# Designing a minibinder for a bacterial STAS/SEC14 domain protein

The starting design is a helical minibinder of 66 residues, modelled against a bacterial STAS/SEC14 domain-containing protein.

Target sequence: MTIDVKGWPIVQMCFRGVITQPQFEHWLATLTDCIARNEPFAVITLSEEPLTLPDGYRQLEAVWYKQYKQPFASACKGLARIASDDAQFAKLNTPAMHKAWGCPYFVCRDLASAERWAAEQL

Starting binder: MDKLSEILDKMYDDEDVKEVIKIYLFFDVLFRNGVDLESFSKEEKEEFKKKIKKAKKTGNYDIIDE

Structure prediction before any mutation:
Amino acid sequence: MTIDVKGWPIVQMCFRGVITQPQFEHWLATLTDCIARNEPFAVITLSEEPLTLPDGYRQLEAVWYKQYKQPFASACKGLARIASDDAQFAKLNTPAMHKAWGCPYFVCRDLASAERWAAEQL
Amino acid sequence: MDKLSEILDKMYDDEDVKEVIKIYLFFDVLFRNGVDLESFSKEEKEEFKKKIKKAKKTGNYDIIDE
């Protein structure tokens, strides 16, 4: 399973391996479905390394962003990142990343911490 | 996003470039492991700017990763 999305209103997303274009498009559609529920939610993301994205993924990102970024960011009450190791933790847990997201943002090393924090944002 | 806009205004003066970078950072924060754009050298910033402009003109965004 290259992309695994489960749970509500705490949405857990796990990424690994070689992601195909149809898998990436389906994931973006899943994000759109979160908006369509018309309820507050929070996101937990774990991305393993290496992660290979399909040709054209930036175009897909740009198209989705123009339509859905604002309603997504409005409904998403927090984002927790689970870092697999200390190097990933350091990359994700910077002042710049905390500022860039524009809503509550948390970096941790385990699912229990991520779930506890995400629940507090709802 | 006000704070992100402040950071980008210090680094870039092109609105199209800043827009693409906002998209890039949104998805970096959401699920990728990201690149610290503030650590780029002057030459890397210029190359990145050229790639972004070409990608917007042609619709081929894969060149940003080259």

Binder helix 2 lays Phe26, Phe27, Leu30 and Phe31 into a hydrophobic groove lined by target residues such as Trp27, Trp64 and Trp101. The backbone at the helix tip hydrogen-bonds to target Thr45, Ser47 and Arg81. On the flanks, binder helix 1 rests against target Lys99 and Ala100, and helix 4 lies beside target Arg58.

All structures and binding outcomes here are computed, and none has been measured. Each mutant is made from the baseline, the best design up to that point, and compared with it.

## Helix 2 and the rim of the groove

The binder with K22E/V29I is predicted to bind about as well as the baseline. Binder Glu22 gains a hydrogen bond to target Tyr65 and a salt bridge to Lys69, while binder Ile29 adds a contact with target Ala100. Meanwhile, binder Phe26 loses touch with target Lys69 and binder Asp28 loses its backbone bond to target Arg81. Gains and losses may cancel, and the starting design stays the baseline.

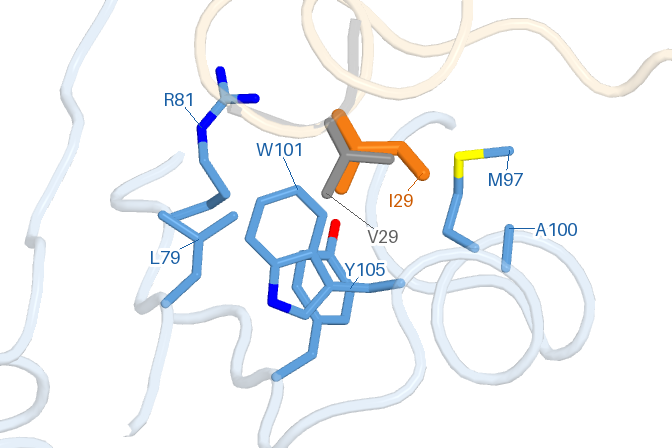
V29I near target Arg81, Met97, Ala100, Trp101 and Tyr105, with the old side chain gray, the new one orange and target residues blue. Only one of the repeated predictions is pictured each time, with dashes for its possible hydrogen bonds; some don't hold up in repeat predictions, and the text doesn't count them.

For this binder, F26V/Y61Q is expected to hinder binding. In the baseline, binder Phe26 sits among target Trp64, Tyr65, Phe72 and Trp101, and binder Tyr61 covers target Arg58 and Gln59. The mutant cannot be placed with confidence. Valine may be too small for that aromatic pocket, but either mutation could be responsible.

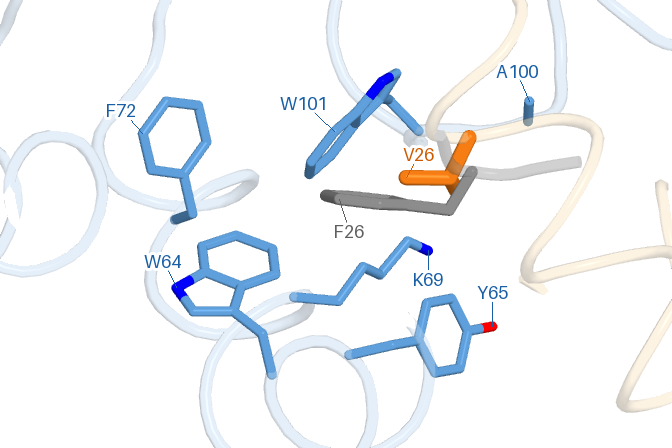
F26V with target Trp64, Tyr65, Phe72 and Trp101.

When F26Y/Y61K modifies the binder, its predicted affinity falls. Again, no reliable pose emerges. Tyrosine keeps the ring but brings a hydroxyl into a largely nonpolar pocket, and lysine would put a positive charge near target Arg58. Since both pairs change the same positions, they do not tell us which position matters. Neither pair is kept.

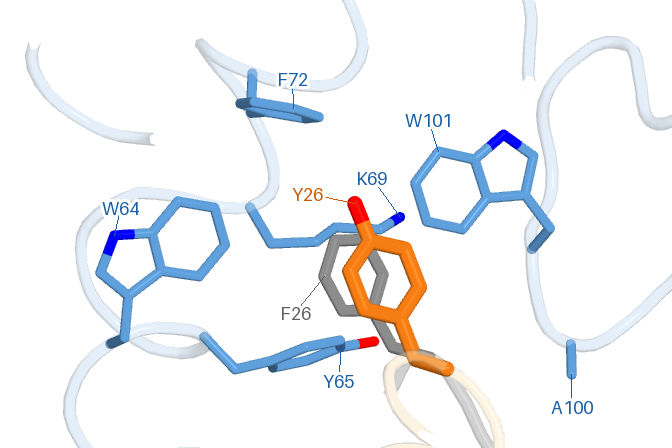
F26Y with target Trp64, Tyr65, Phe72 and Trp101.

## The chain ends and the loop after helix 2

The modelled complex suggests that M1L/G59V loosens binding. Neither binder position makes a lasting target contact, before or after. Yet the pose shifts, and helix 4 gives up its hydrogen bond from Asp62 to target Gly56 and its contact from Ile64 to target Arg58. Valine may restrict a loop conformation that glycine allows, although the pair leaves this uncertain. The baseline stands.

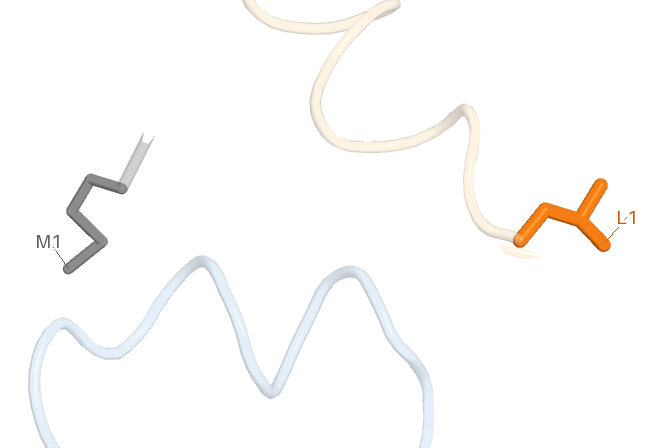
M1L, with the old binder overlaid on the new pose and no target residue near enough to draw.

The binder with R32K is a comparable predicted hit to the baseline. Binder Arg32 touches target Leu53 and Tyr57 and forms a salt bridge with Glu61. Lysine loses the bridge but hydrogen-bonds to target Tyr57 and keeps the backbone bond to Arg81. Another long, positive side chain apparently serves, so this salt bridge seems dispensable. Arginine stays.

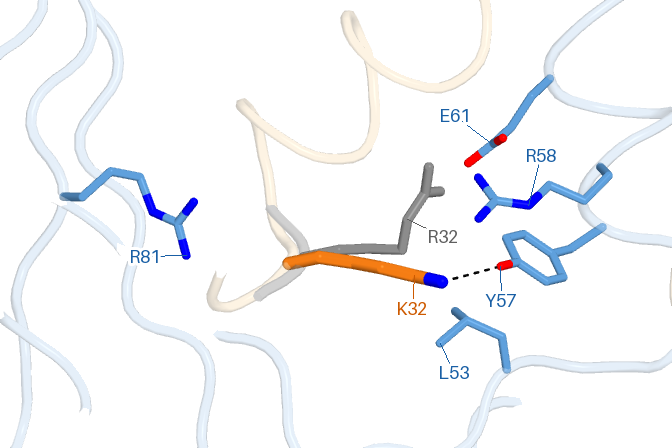
R32K with target Leu53, Tyr57, Arg58, Glu61 and Arg81.

M1Y/I64R is predicted to hinder binding and is set aside. Binder position 1 still has no stable partner. Binder Ile64 lay against target Arg58, whereas Arg64 does not engage the target, perhaps because the like charges repel. The backbone bonds from binder Asp28 and Phe31 to target Arg81 also disappear.

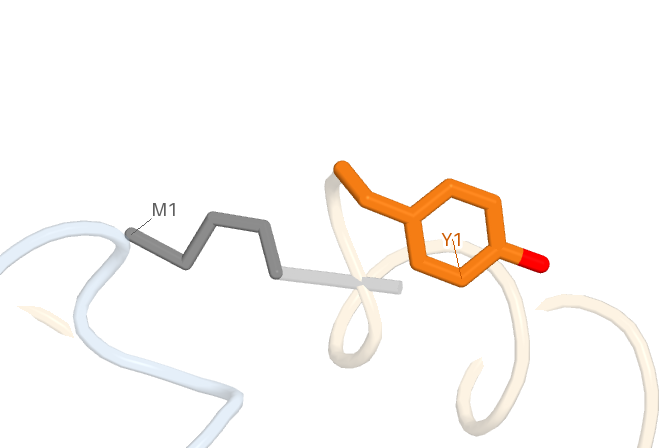
M1Y, with the old binder overlaid on the new pose and no target residue within drawing range.

## The binding face of helix 2

With F27N, computed affinity holds steady. Binder Phe27 spans target Trp27, Leu28, Glu61, Trp64 and Tyr65, while the small, polar asparagine reaches only Glu61. Helix 1 picks up contacts with target Pro95, Ala96 and Lys99, which may compensate. Phenylalanine is retained, but a well-packed residue evidently need not be an essential one.

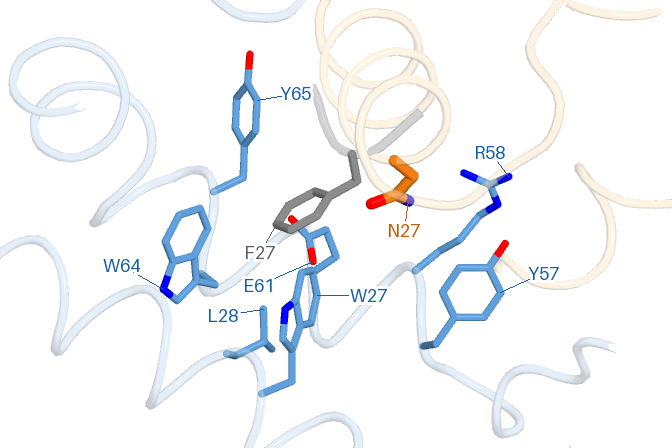
F27N with target Trp27, Leu28, Glu61, Trp64 and Tyr65.

The model suggests that K22F/N33G leaves binding unchanged. Binder Phe22 only grazes target Tyr65, as the lysine did. Binder Gly33 gives up the asparagine's hydrogen bonds to target Glu49 and Gln88. Such bonds may be worth little when water can replace them. Neither mutation is carried forward.

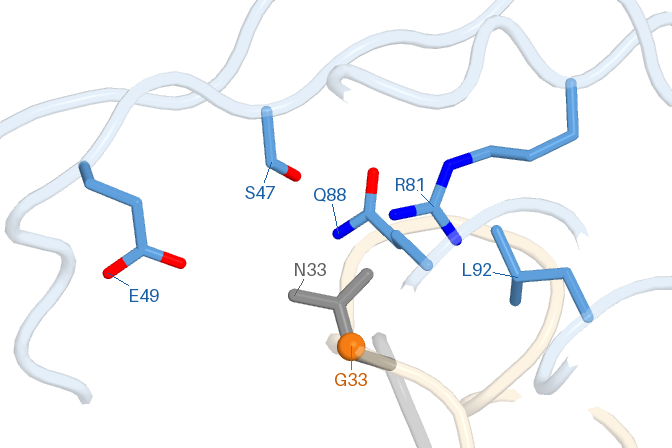
N33G with target Glu49, Gln88 and Leu92.

The binder with E19L/I23D is also expected to match the baseline, which is retained. Binder position 19 only brushes target Tyr65 with either side chain. Binder Asp23 keeps the isoleucine's contacts with target Ala62 and Tyr65, but brings a negative charge near Glu61. This edge of the interface appears tolerant.

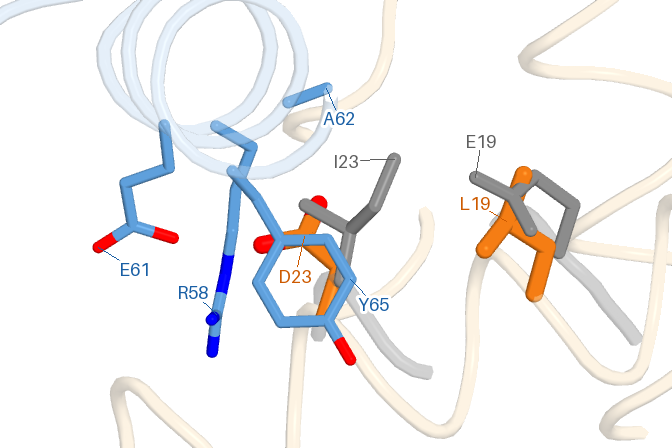
I23D and E19L with target Arg58, Glu61, Ala62 and Tyr65.

For this binder, L30F/I64L is predicted to help binding. Binder Leu30 touches target Met13, Trp27 and Trp101. Phenylalanine keeps these contacts and the backbone bond to target Thr45, and also reaches Phe15, Leu31, Phe72 and Leu79. Binder Leu64 meets target Arg58 as isoleucine did. Fuller filling of the hydrophobic pocket is the likelier explanation, though neither mutation is tested alone. This mutant becomes the baseline.

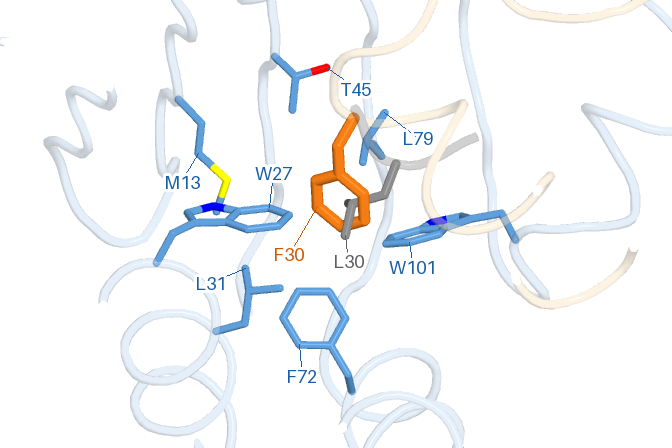
L30F with target Met13, Trp27, Leu31, Phe72, Leu79 and Trp101.

## The tip of helix 2

Introducing K22F/R32G lowers predicted affinity. Binder Phe22 again hardly meets target Tyr65. Binder Gly32 loses the arginine's interactions with target Tyr57, Arg58, Glu61 and Arg81, and its backbone bonds to Lys91 instead. The contacts point toward position 32, but this pair alone cannot establish that. It is not kept.

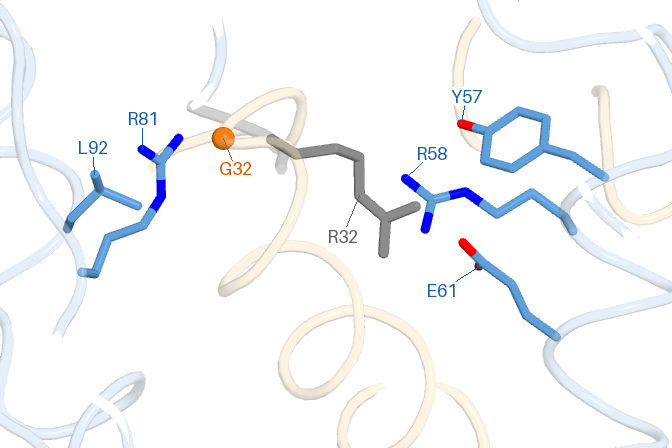
R32G with target Tyr57, Arg58, Glu61 and Arg81.

The modelled complex suggests that F31I/R32G does not change binding, so the baseline stays. Binder Gly32 again turns to target Lys91. Binder Ile31 keeps the phenylalanine's contacts with target Phe15, Phe24, Trp27 and Leu53, and drops those with Leu51 and Tyr57. It also adds a backbone bond to target Arg81, although binder Asp28 and Val29 lose theirs.

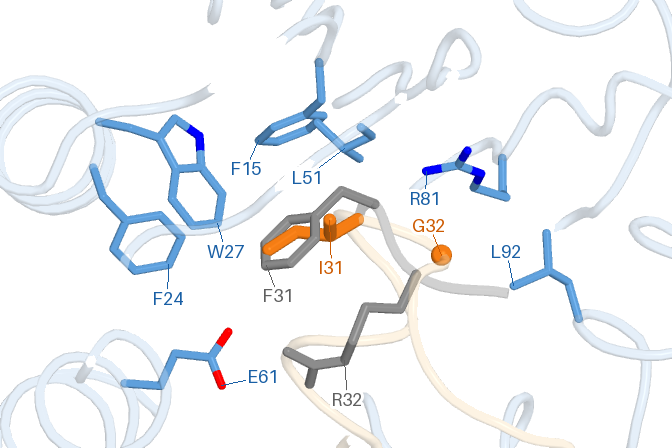
F31I and R32G with target Phe15, Phe24, Trp27, Leu51, Glu61 and Arg81.

The binder with R32G alone is a weaker predicted hit and is discarded. The arginine's contacts vanish, and the glycine backbone bonds to target Gln88. Since lysine was tolerated, the cost probably comes from losing a long side chain or making the loop more flexible. Comparison with the previous mutant also implies that F31I offsets this loss, at least alongside Gly32.

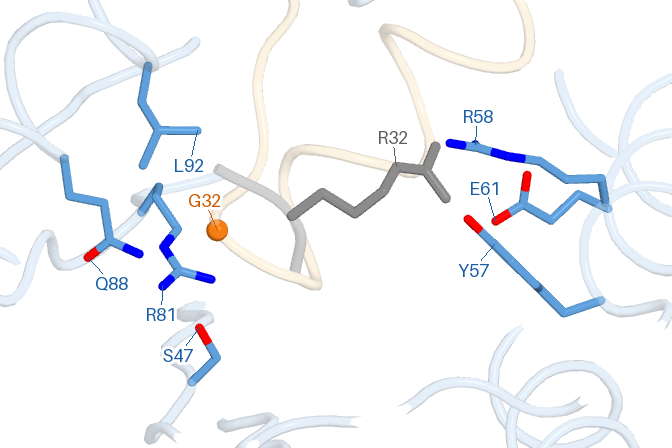
R32G with target Tyr57, Arg58, Glu61, Arg81 and Gln88.

V29G/F31I is expected to help binding. Binder Gly29 gives up the valine's contacts with target Leu79 and Tyr105 but forms the backbone bond to Arg81. Binder Ile31 holds the same hydrophobic patch as before and the backbone bond to target Ser47. Binder Phe26 gains contact with target Phe72, and binder Phe30 with target Thr45, so less bulk may let the helix seat better. The share due to each mutation is unknown, and both enter the baseline.

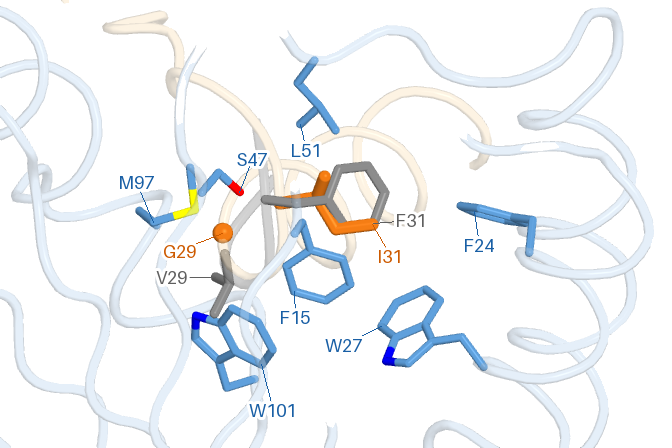
F31I and V29G with target Phe15, Phe24, Trp27, Ser47, Met97 and Trp101.

## The flanks of the groove

When the binder carries L4F, its computed affinity falls sharply. Binder Phe4 touches target Ala96, Lys99 and Ala100, just as leucine does, so the contacts do not explain the drop. A rigid ring may fit this surface poorly or disturb the binder's own packing. Leucine stays.

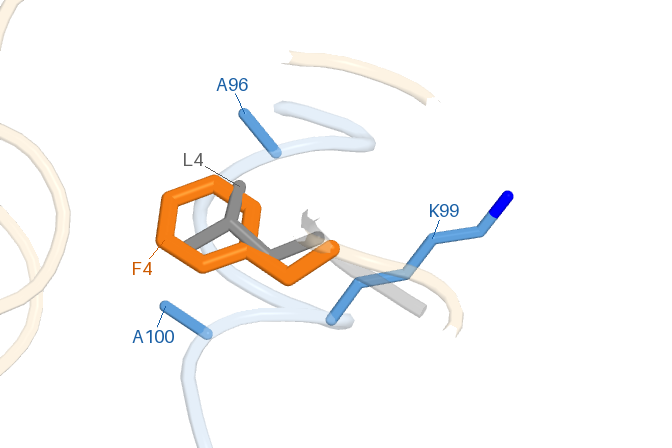
L4F with target Ala96, Lys99 and Ala100.

The model suggests that D28E tightens binding. Binder Glu28 keeps the backbone bond to target Arg81 and adds a salt bridge to Arg58, plausibly helped by its extra methylene. Binder Val35 also gains a backbone-to-backbone hydrogen bond with target Lys91. Asp28 formed the same salt bridge in several mutants that did not improve, so its geometry or the accompanying loop contact may matter. D28E joins the baseline.

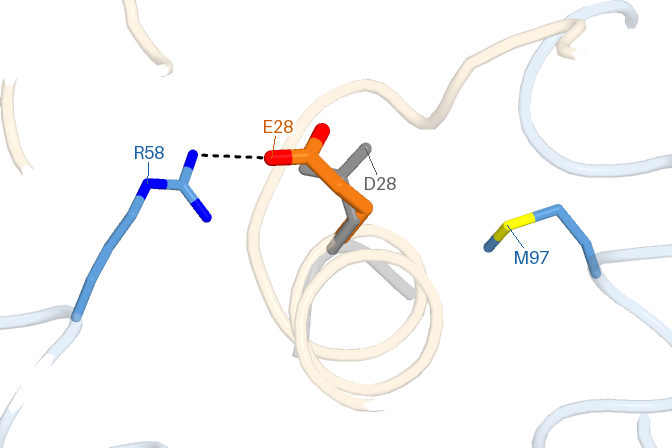
D28E with target Arg58 and Met97.

The binder with F26Q/R32Y is predicted to bind more weakly than the baseline. Binder Gln26 keeps target Tyr65 and Trp101 but loses Trp64, Lys69 and Phe72. Binder Tyr32 preserves much of the arginine's footprint, with a hydrogen bond replacing the salt bridge to target Glu61. The underfilled aromatic pocket is the more plausible cause, though it is not isolated. The pair is dropped.

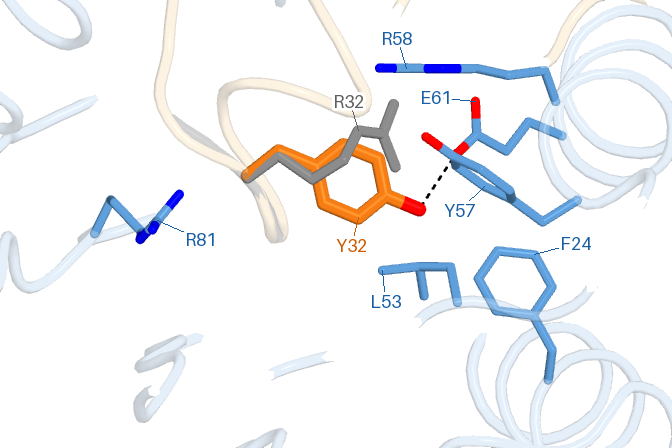
R32Y with target Leu53, Tyr57, Arg58, Glu61 and Arg81.

For this binder, V35H is predicted to hinder binding severely and is not kept. Binder Val35 bonds to target Lys91 through its backbone, whereas His35 makes no persistent target contact. Histidine has the same backbone groups, so the loss suggests that its side chain changes how the loop sits.

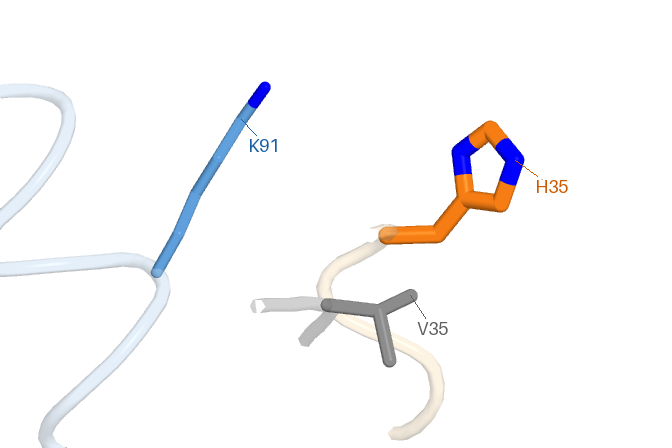
V35H with target Lys91.

## What this target wants

The best design overall carries D28E/V29G/L30F/F31I/I64L. It is predicted to bind far better than the starting design, and its interface is modelled with confidence.

Final binder: MDKLSEILDKMYDDEDVKEVIKIYLFFEGFIRNGVDLESFSKEEKEEFKKKIKKAKKTGNYDILDE

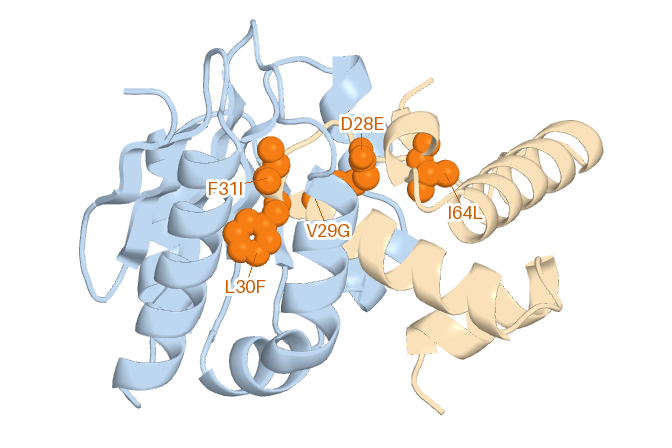
The whole final complex, with the target pale blue, the binder pale orange and the side chains that differ from the start as orange spheres.

The predictions favor a hydrophobic helix face with side chains sized to their pockets. Binder Phe30 fills the space among target Trp27, Leu31, Phe72, Leu79 and Trp101, and binder Phe26 sits by target Trp64, Tyr65 and Phe72. Every mutant replacing Phe26 fares worse, though each carries a second mutation. Less bulk is favored at binder positions 29 and 31, where glycine and isoleucine together preserve the helix tip's backbone bonds to target Thr45, Ser47 and Arg81.

Around target Arg58, the models favor glutamate at binder position 28, with Tyr61 and an aliphatic residue at 64 alongside. Binder position 32 suits a long side chain such as arginine or lysine, while positions 19, 22, 23, 27 and 33 appear more forgiving.

The predictions argue most strongly against phenylalanine in place of binder Leu4 and histidine in place of Val35. They also disfavor glycine at 32 on its own and, less certainly, new positive charges on helix 4 facing target Arg58.